The target is a 2'-5' RNA ligase family protein from Lachnospiraceae.

Target sequence: MYLISIYFDEATNKRIQRYINLVAEKTGNTFMTDGHVPPHITISAFETREEANVKKVLQERFSTLQKGELMWCSVGTFFPYVLYLTPVLNEYVHKLSREIYECLFEMGGIEISKFYRPFQWLPHTTIGKKLSQDEMRIAFEILQENFSVFQGTVTHIGLARPNPHRDLMCVELKDSESIL

Starting nanobody, numbered sequentially rather than by an antibody scheme: QVQLVESGGGLVQTGGSLRLSCAASGRTSDIYAMGWFRQAPGKEREFVSSINVIDEDTFYANSVKGRFTISRDNAKNTVYLQMNSLKAEDTAVYYCAALENMWSRTDSVEGYSYWGQGTQVTVSS

The two are predicted to dock like this:
């Protein structure tokens, strides 16, 4: 599986990492903190036999994409093991999802996960994984006490493989006002 | 539509090992997770193990953790369950299942839309 993910500025990363660390500290579950994966939102997942060609095309497309803003507004879960922060699905992030989907679709021979199709995709930032039933309860209690809405900037986009996490490329996005 | 075919069941003595296989075919891009469930006579079908096909994270029921290992061969769309240190209470029909809905629980029968026919595992004392 190949993953395309977006990443944030330092201040946003610190805020999200604070929630990751707080969950790990209070639950005793260190899975997220041991992994050393930065805060992110995955915007596509796919399979290919043509990694080299896909990397070349994505390098070119990623260099044209712009920075933008997100707001994280709630806490969600993929039952029974996963806890995440939910960003508002705004016009910016919907456009990114659509542009990446169309780029992959046009290459042909790419098996794109249906869970990352535009309008079927739920953006999320994972802050806990492999949580037990008791750990999930503790994590919700801590977030009920500590979570508040925040804004942040998307600054980078990358291609990676999961388990173990391996970055294949990472590109800084253009400033949102740039036309060049 | 997804089709699932299990193999590898059989008779084994306590402390022995078996490896189950599940080959998936059809619209496999619709799968979010694959799982193993088991059902002993007169009991409800229970969760054994699952693997997420997106991030490849694995999960285990407490009763099998440390003895069973789930893995996936991406090239063959095949999921395996390596069962070690088998006990009499592991005797059951083992079912492979596929989950299409990322909102459903991965450890619950109710979320899985596709099921294999099952393979019998018998552990003799």
């Amino acid at each position: 599986m190949y993953l395309i993910s977006i990443y944030f500025d330092e201040a946003t990363n610190k805020r999200i990492q604070r929630y990751i660390n707080l969950v790990a500290e209070k639950t005793g579950n260190t899975f997220m903190t041991d992994g050393h994966v930065p805060p992110h939102i995955t915007i596509s997942a796919f399979e290919t036999r043509e990694e080299a060609n896909v990397k070349k095309v994505l390098q070119e497309r990623f260099s044209t994409l712009q920075k933008g803003e997100l707001m994280w507004c709630s806490v969600g879960t993929f039952f029974p093991y996963v806890l995440y922060l939910t960003p508002v699905l705004n016009e910016y992030v919907h456009k990114l999802s659509r542009e990446i989907y169309e780029c992959l679709f046009e290459m042909g021979g790419i098996e794109i996960s249906k869970f990352y199709r535009p309008f079927q995709w739920l953006p999320h930032t994972t802050i806990g994984k492999k949580l037990s039933q008791d750990e999930m309860r503790i994590a919700f209690e801590i977030l009920q006490e500590n979570f508040s809405v925040f804004q942040g900037t998307v600054t980078h986009i990358g291609l990676a493989r999961p388990n173990p996490h391996r970055d294949l490329m990472c590109v800084e996005l253009k400033d949102s006002e740039s036309i060049l | 539509q997804v089709q699932l075919v299990e193999s590898g069941g059989g008779l084994v003595q306590t402390g022995g090992s078996l490896r189950l296989s599940c080959a998936a075919s059809g619209r496999t891009s619709d799968i979010y997770a694959m799982g193993w469930f088991r059902q002993a006579p007169g009991k409800e079908r229970e969760f054994v193990s699952s693997i997420n096909v997106i991030d490849e994270d694995t999960f285990y029921a407490n009763s099998v953790k440390g003895r069973f290992t789930i893995s996936r061969d991406n090239a063959k769309n095949t999921v395996y369950l390596q069962m070690n240190s088998l006990k009499a209470e592991d005797t059951a029909v083992y079912y492979c299942a596929a989950l299409e809905n990322m909102w459903s629980r991965t450890d619950s029968v109710e979320g899985y839309s596709y099921w294999g026919q099952g393979t019998q595992v018998t552990v003799s004392s």

All structures and binding effects here are computed predictions, not experimental measurements.

Trial 1 makes two swaps in the binder, Y32T in CDR1 and D107Q in CDR3. Tyr32 rests against the target's Phe115, and Asp107 against its Pro80. Bearing these swaps, the binder is predicted to bind far less strongly. No reliable pose emerges, so the loss of an aromatic ring and the loss of a negative charge are both only suspects.

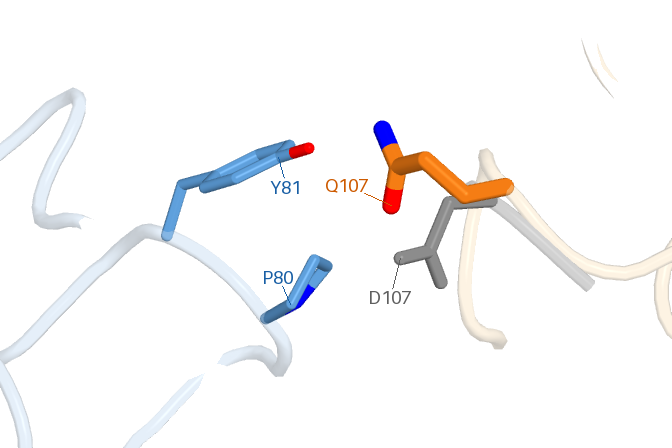
D107Q beside target Pro80 and Tyr81, with the old side chain gray, the new one orange and target residues blue. Dashes in these pictures mark polar contacts in a single prediction; the text follows the consensus of the predictions, so the two can differ.

Trial 2 returns to the same contacts with Phe115 and Pro80, using Y32V and D107V. The variant shows greatly reduced predicted binding and again has no trustworthy pose. Small hydrophobic side chains apparently cannot stand in for this pair.

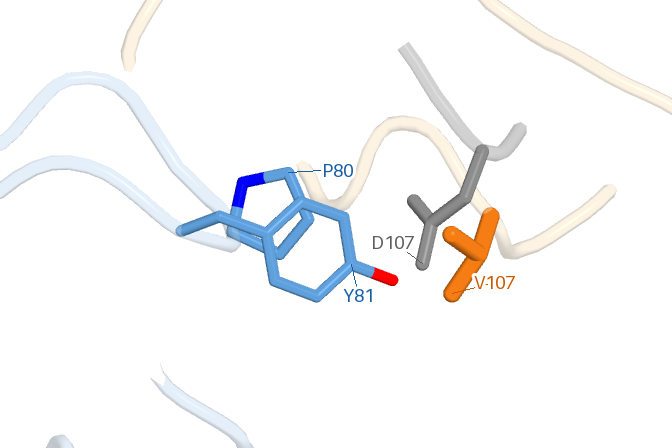
D107V with target Pro80 and Tyr81.

Trial 3 combines D57P in CDR2 with R105K in CDR3. Asp57 forms a salt bridge with target Lys129 and leans on Lys130, while Arg105 lies against target Phe79 and Pro80. Here the call is that predicted binding is sharply down. The model cannot place the binder with confidence. Proline removes the bridging charge and constrains the backbone, a plausible cause, though the lysine may contribute.

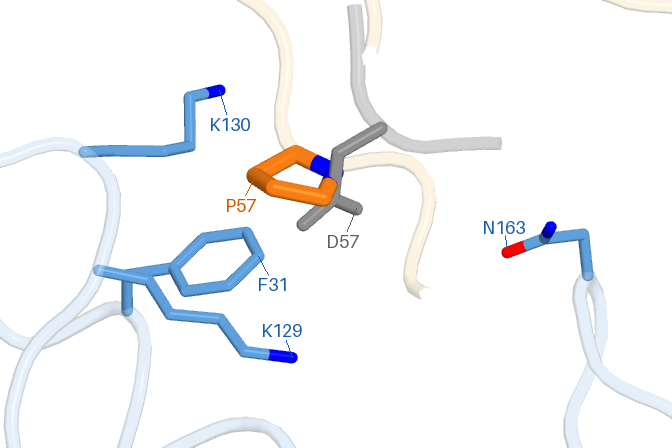
D57P with target Phe31, Lys129, Lys130 and Asn163.

Trial 4 pairs R105K with F59V in CDR2. Phe59 touches target Tyr81 and Lys130, and Arg105 spans Phe79 and Pro80. This binder is predicted to underperform the incumbent, which is still the starting design. Val59 reaches only Tyr81 and Lys105 only Phe79. Binder Asp57 slips off Lys130, although Asp30 gains a salt bridge to target Lys114. Both new side chains lack a flat group to lay against the target's rings, which may explain the decline.

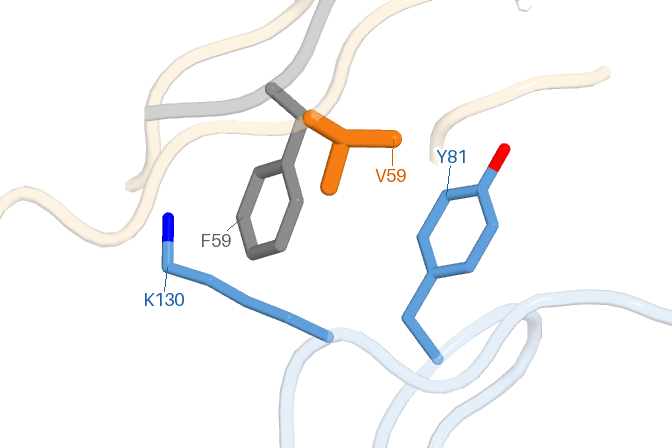
F59V with target Tyr81 and Lys130.

Trial 5 tests D30Y in CDR1 and I54L in CDR2, where Asp30 touches target Lys114 and Ile54 sits on target Ala45. With these swaps, the binder is expected to bind less strongly. Tyr30 stays on Lys114, but Leu54 leaves Ala45 for Phe115 and Tyr116. Binder Asp55 gains a backbone hydrogen bond to target Asn163, while Glu56 stops packing there and both Asp57 and Phe59 lose Lys130. Leucine's different branching may reseat CDR2, and an acid may suit Lys114 better than tyrosine does.

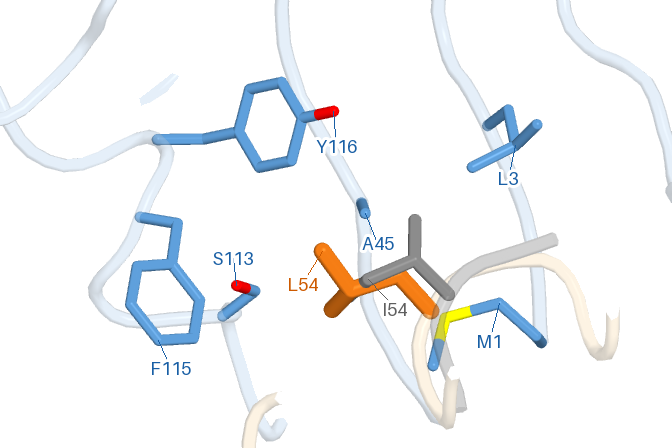
I54L with target Ala45, Phe115, Tyr116 and neighboring residues.

Trial 6 makes E100V and T106I in CDR3. Glu100 only grazes target Lys114 and Phe115, and Thr106 is equally peripheral to Phe79, Pro80 and Tyr81. The variant shows improved predicted binding and becomes the incumbent, so both swaps carry forward. Val100 remains marginal, but Ile106 packs against Tyr81. Binder Ser29 gains a backbone-to-backbone hydrogen bond with Lys114 and a hydrogen bond to target Arg117, though binder Arg27 also comes near that like charge. Added hydrophobic contact on Tyr81 is a likely benefit, but neither swap is tested alone.

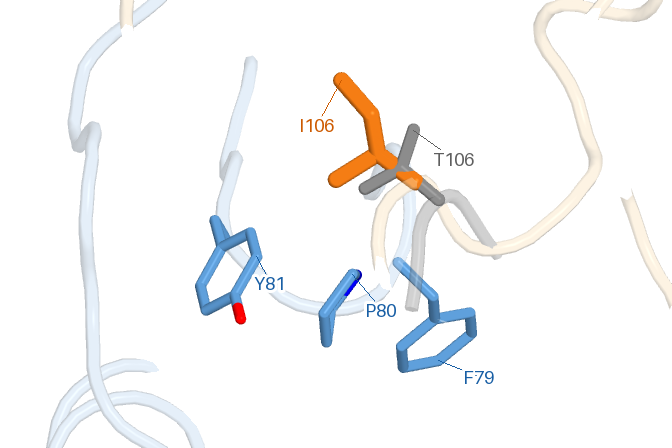
T106I with target Phe79, Pro80 and Tyr81.

Trial 7 introduces T58Q in CDR2 and N101K in CDR3. Thr58 has a backbone hydrogen bond with target Lys130, and Asn101 brushes target Phe115. The call for this pair is that predicted binding is down. The new residues keep those contacts, but three others disappear: binder Ser29's hydrogen bond to Arg117, Asp57's packing on target Phe31, and Asp107's hydrogen bond to Tyr81. Nothing at the swapped sites explains these losses.

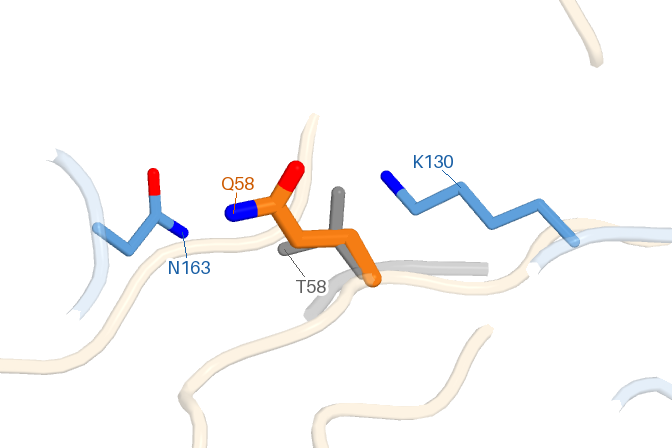
T58Q with target Lys130 and Asn163.

Trial 8 tries Y32H with S104L in CDR3. Tyr32 lies on target Phe115, and Ser104 makes glancing contact with target Phe79. The binder carrying both falls short of the incumbent in predicted binding. His32 still meets Phe115, while Leu104 finds no stable partner. The smaller, more polar histidine ring may pack less well, and the leucine seems to offer nothing in return.

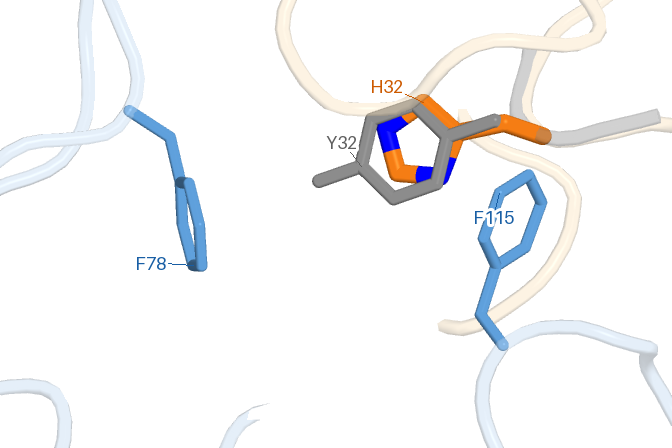
Y32H with target Phe78 and Phe115.

Trial 9 makes S29E in CDR1 and F59M. Ser29 hydrogen-bonds to the backbone of target Lys114 and to Arg117, and Phe59 contacts Tyr81 and Lys130. Bearing these swaps, the binder is modelled as binding much less strongly. Glu29 keeps the backbone bond but loses Arg117 and sits near target Glu111, where like charges probably repel. Met59 touches Pro80 and Tyr81, while binder Asp107 loses Tyr81 and Asp57 loses Phe31. Removing the ring at position 59 may compound the charge problem.

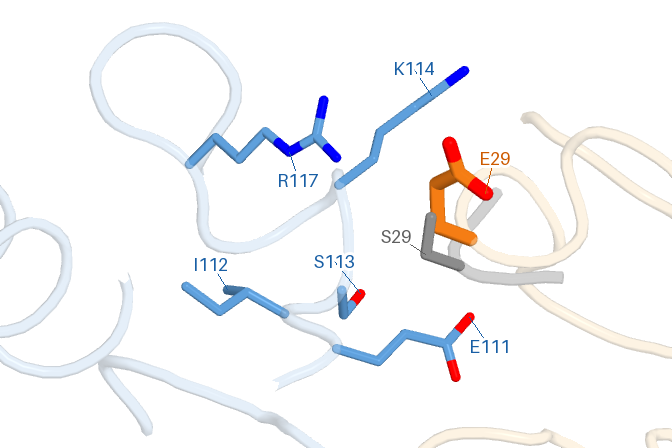
S29E with target Glu111, Lys114, Arg117 and neighboring residues.

Trial 10 combines Y32F and I106W, at residues that pack against target Phe115 and Tyr81, respectively. The variant shows reduced computed binding. Phe32 retains Phe115. Trp106 trades Tyr81 for Phe78 and Val82 and adds a backbone-to-backbone hydrogen bond with Phe79. Binder Arg105 loses Pro80, and the Ser29–Arg117 and Asp57–Phe31 contacts go too. The bulky indole may displace CDR3, though the missing hydroxyl at position 32 could also matter.

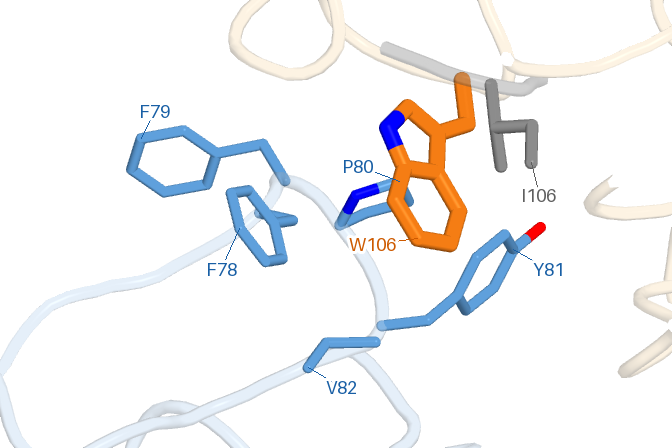
I106W with target Phe78, Phe79, Pro80, Tyr81 and Val82.

Trial 11 tests V100Y and W103V in CDR3. Val100 skims target Lys114 and Phe115, whereas Trp103 packs against target Phe78 and Leu122. Here the call is that predicted binding is down. Tyr100 gains a backbone hydrogen bond with Lys114, but Val103 has no lasting contact, and the three contacts lost in trial 7 vanish again. Valine is probably too short to reach the hydrophobic patch that tryptophan covers.

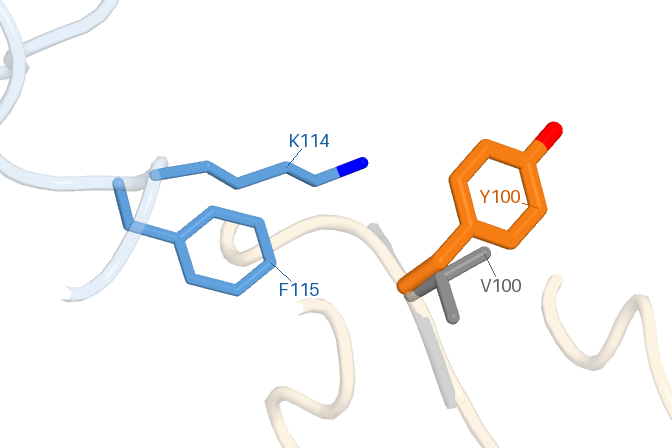
V100Y with target Lys114 and Phe115.

Trial 12 makes Y32R and F59L, replacing the rings that meet target Phe115 and target Tyr81 and Lys130. This binder is predicted to trail the incumbent by a wide margin. Arg32 still touches Phe115, and Leu59 lies on Pro80 and Tyr81. Binder Ile54 loses Ala45, Glu56 loses target Pro162, and Ser29 loses Arg117. Merely touching these target rings seems insufficient, and aromatic partners may seat the loops better.

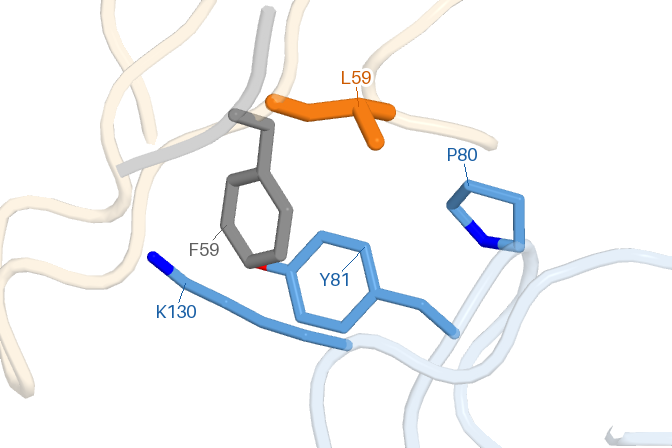
F59L with target Pro80, Tyr81 and Lys130.

Trial 13 pairs I31P in CDR1 with D107Y. Ile31 has only slight contact with target Phe115, while Asp107 packs against Pro80 and Tyr81 and hydrogen-bonds to the latter. With these swaps, the binder is expected to bind far more weakly. No dependable pose results. Proline may distort CDR1, or tyrosine may crowd a site suited to a small acid.

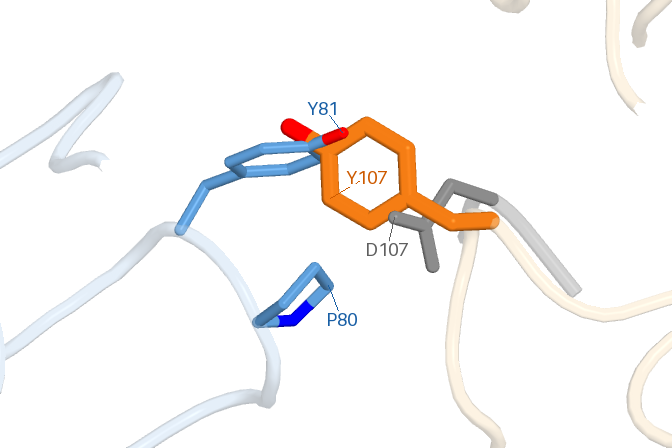
D107Y, overlaid on the earlier design's pose, with target Pro80 and Tyr81.

Trial 14 makes Y32Q and D55S. Tyr32 contacts target Phe115, and Asp55 in CDR2 forms a salt bridge with target Lys129. The variant shows a large drop in predicted binding, and its placement is uncertain. Giving up an aromatic contact and a charge pair together is the likely cost, in unknown proportions.

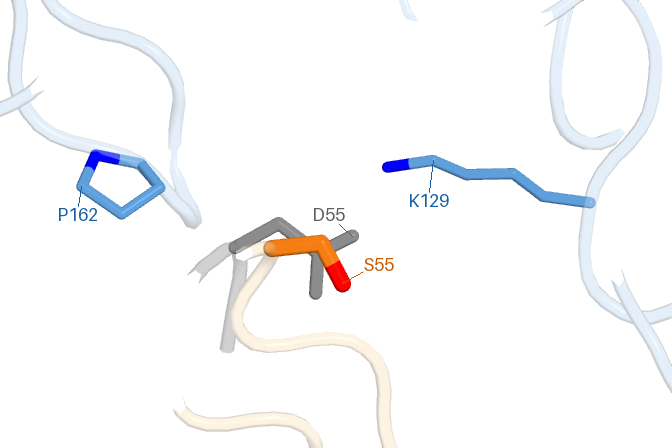
D55S, overlaid on the earlier design's pose, with target Lys129 and Pro162.

Trial 15 combines I31S with I54L. Ile31 grazes target Phe115, and in this incumbent Ile54 touches both Ala45 and Tyr116. The call is that computed binding is down. Ser31 stays peripheral, and Leu54 again abandons Ala45, lying on Phe115 and Tyr116. Binder Asn74 gains a hydrogen bond to target Glu47, but the three contacts lost in trial 7 are absent. The same shift in trial 5 suggests that isoleucine's shape fits better here.

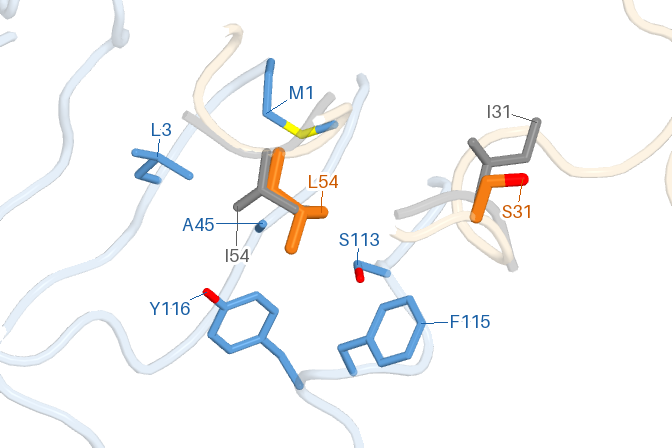
I54L, in the variant also carrying I31S, with target Ala45, Phe115, Tyr116 and neighboring residues.

Trial 16 joins Y32H to R105S. Tyr32 rests on target Phe115, and Arg105 on Phe79 and Pro80. The resulting binder lags far behind the incumbent in predicted binding. His32 keeps its contact, but Ser105 scarcely reaches either partner. Y32H also appears in the milder decline of trial 8, so losing arginine's long side chain probably accounts for the extra damage.

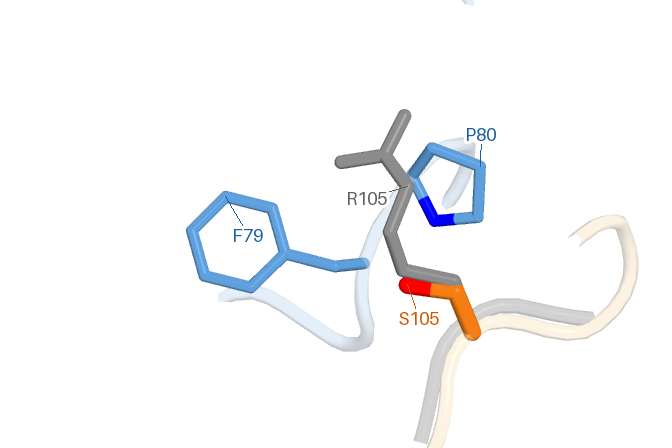
R105S with target Phe79 and Pro80.

Trial 17 makes F59Y and W103F. Phe59 contacts target Tyr81 and Lys130, and Trp103 contacts Phe78 and Leu122. Bearing these swaps, the binder is predicted to bind more strongly, and it becomes the incumbent. Tyr59 keeps Tyr81 but no longer packs on Lys130, and Phe103 keeps both partners. Retaining aromatic rings probably preserves the fit, but these contacts do not explain the gain or show which swap supplies it.

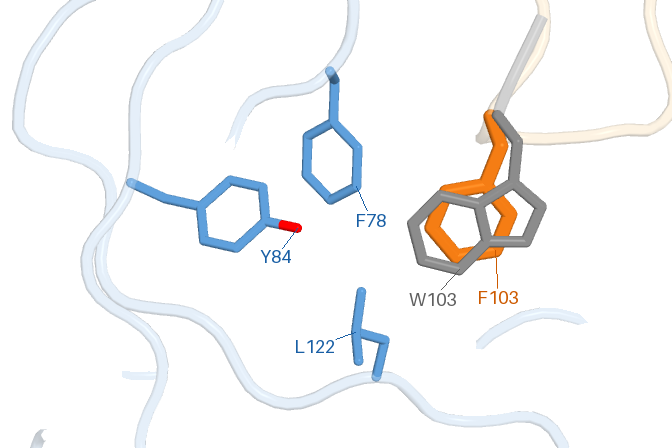
W103F with target Phe78, Tyr84 and Leu122.

The best design overall carries F59Y, E100V, W103F and T106I. It has a confidently modelled interface and far better predicted binding than the start.

Final sequence: QVQLVESGGGLVQTGGSLRLSCAASGRTSDIYAMGWFRQAPGKEREFVSSINVIDEDTYYANSVKGRFTISRDNAKNTVYLQMNSLKAEDTAVYYCAALVNMFSRIDSVEGYSYWGQGTQVTVSS

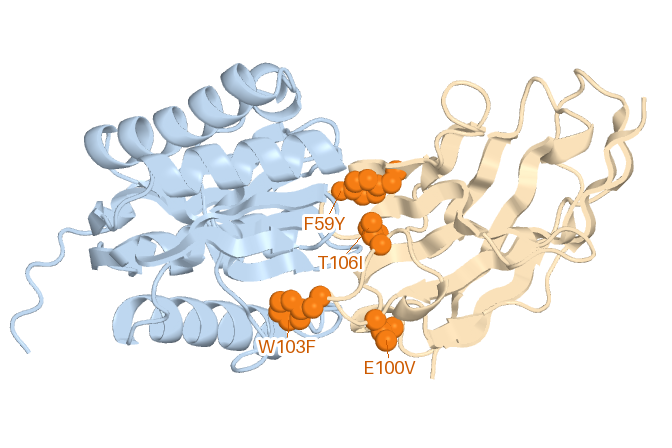
The final complex, with the target pale blue, the binder pale orange and side chains that differ from the start as orange spheres.

The predictions favor a binder that covers the target's exposed hydrophobic residues with well-sized side chains. That means Tyr32 on Phe115, Met102 on Phe78 and Phe115, an aromatic residue at 103 on Phe78 and Leu122, and Ile54 on Ala45 and Tyr116. Target Tyr81 is best served by an aromatic residue at binder position 59, Ile106 and a hydrogen bond from Asp107, with Arg105 stretching across the neighboring Phe79 and Pro80.

On the polar side, the favored design pairs Asp55 and Asp57 with target Lys129, and framework Arg72 with target Glu47. Backbone hydrogen bonds link binder Ser29 and Val100 to Lys114, Glu56 to Asn163, and Thr58 to Lys130.

The predictions disfavor replacing Tyr32 or Asp107, losing the ring at 59 or 103, shortening Arg105, and removing the acids that face Lys129. They also count against leucine at 54, tryptophan at 106, proline at 31 or 57, and an acid at 29 near target Glu111. Because every trial changes two residues, each single-position preference remains an inference.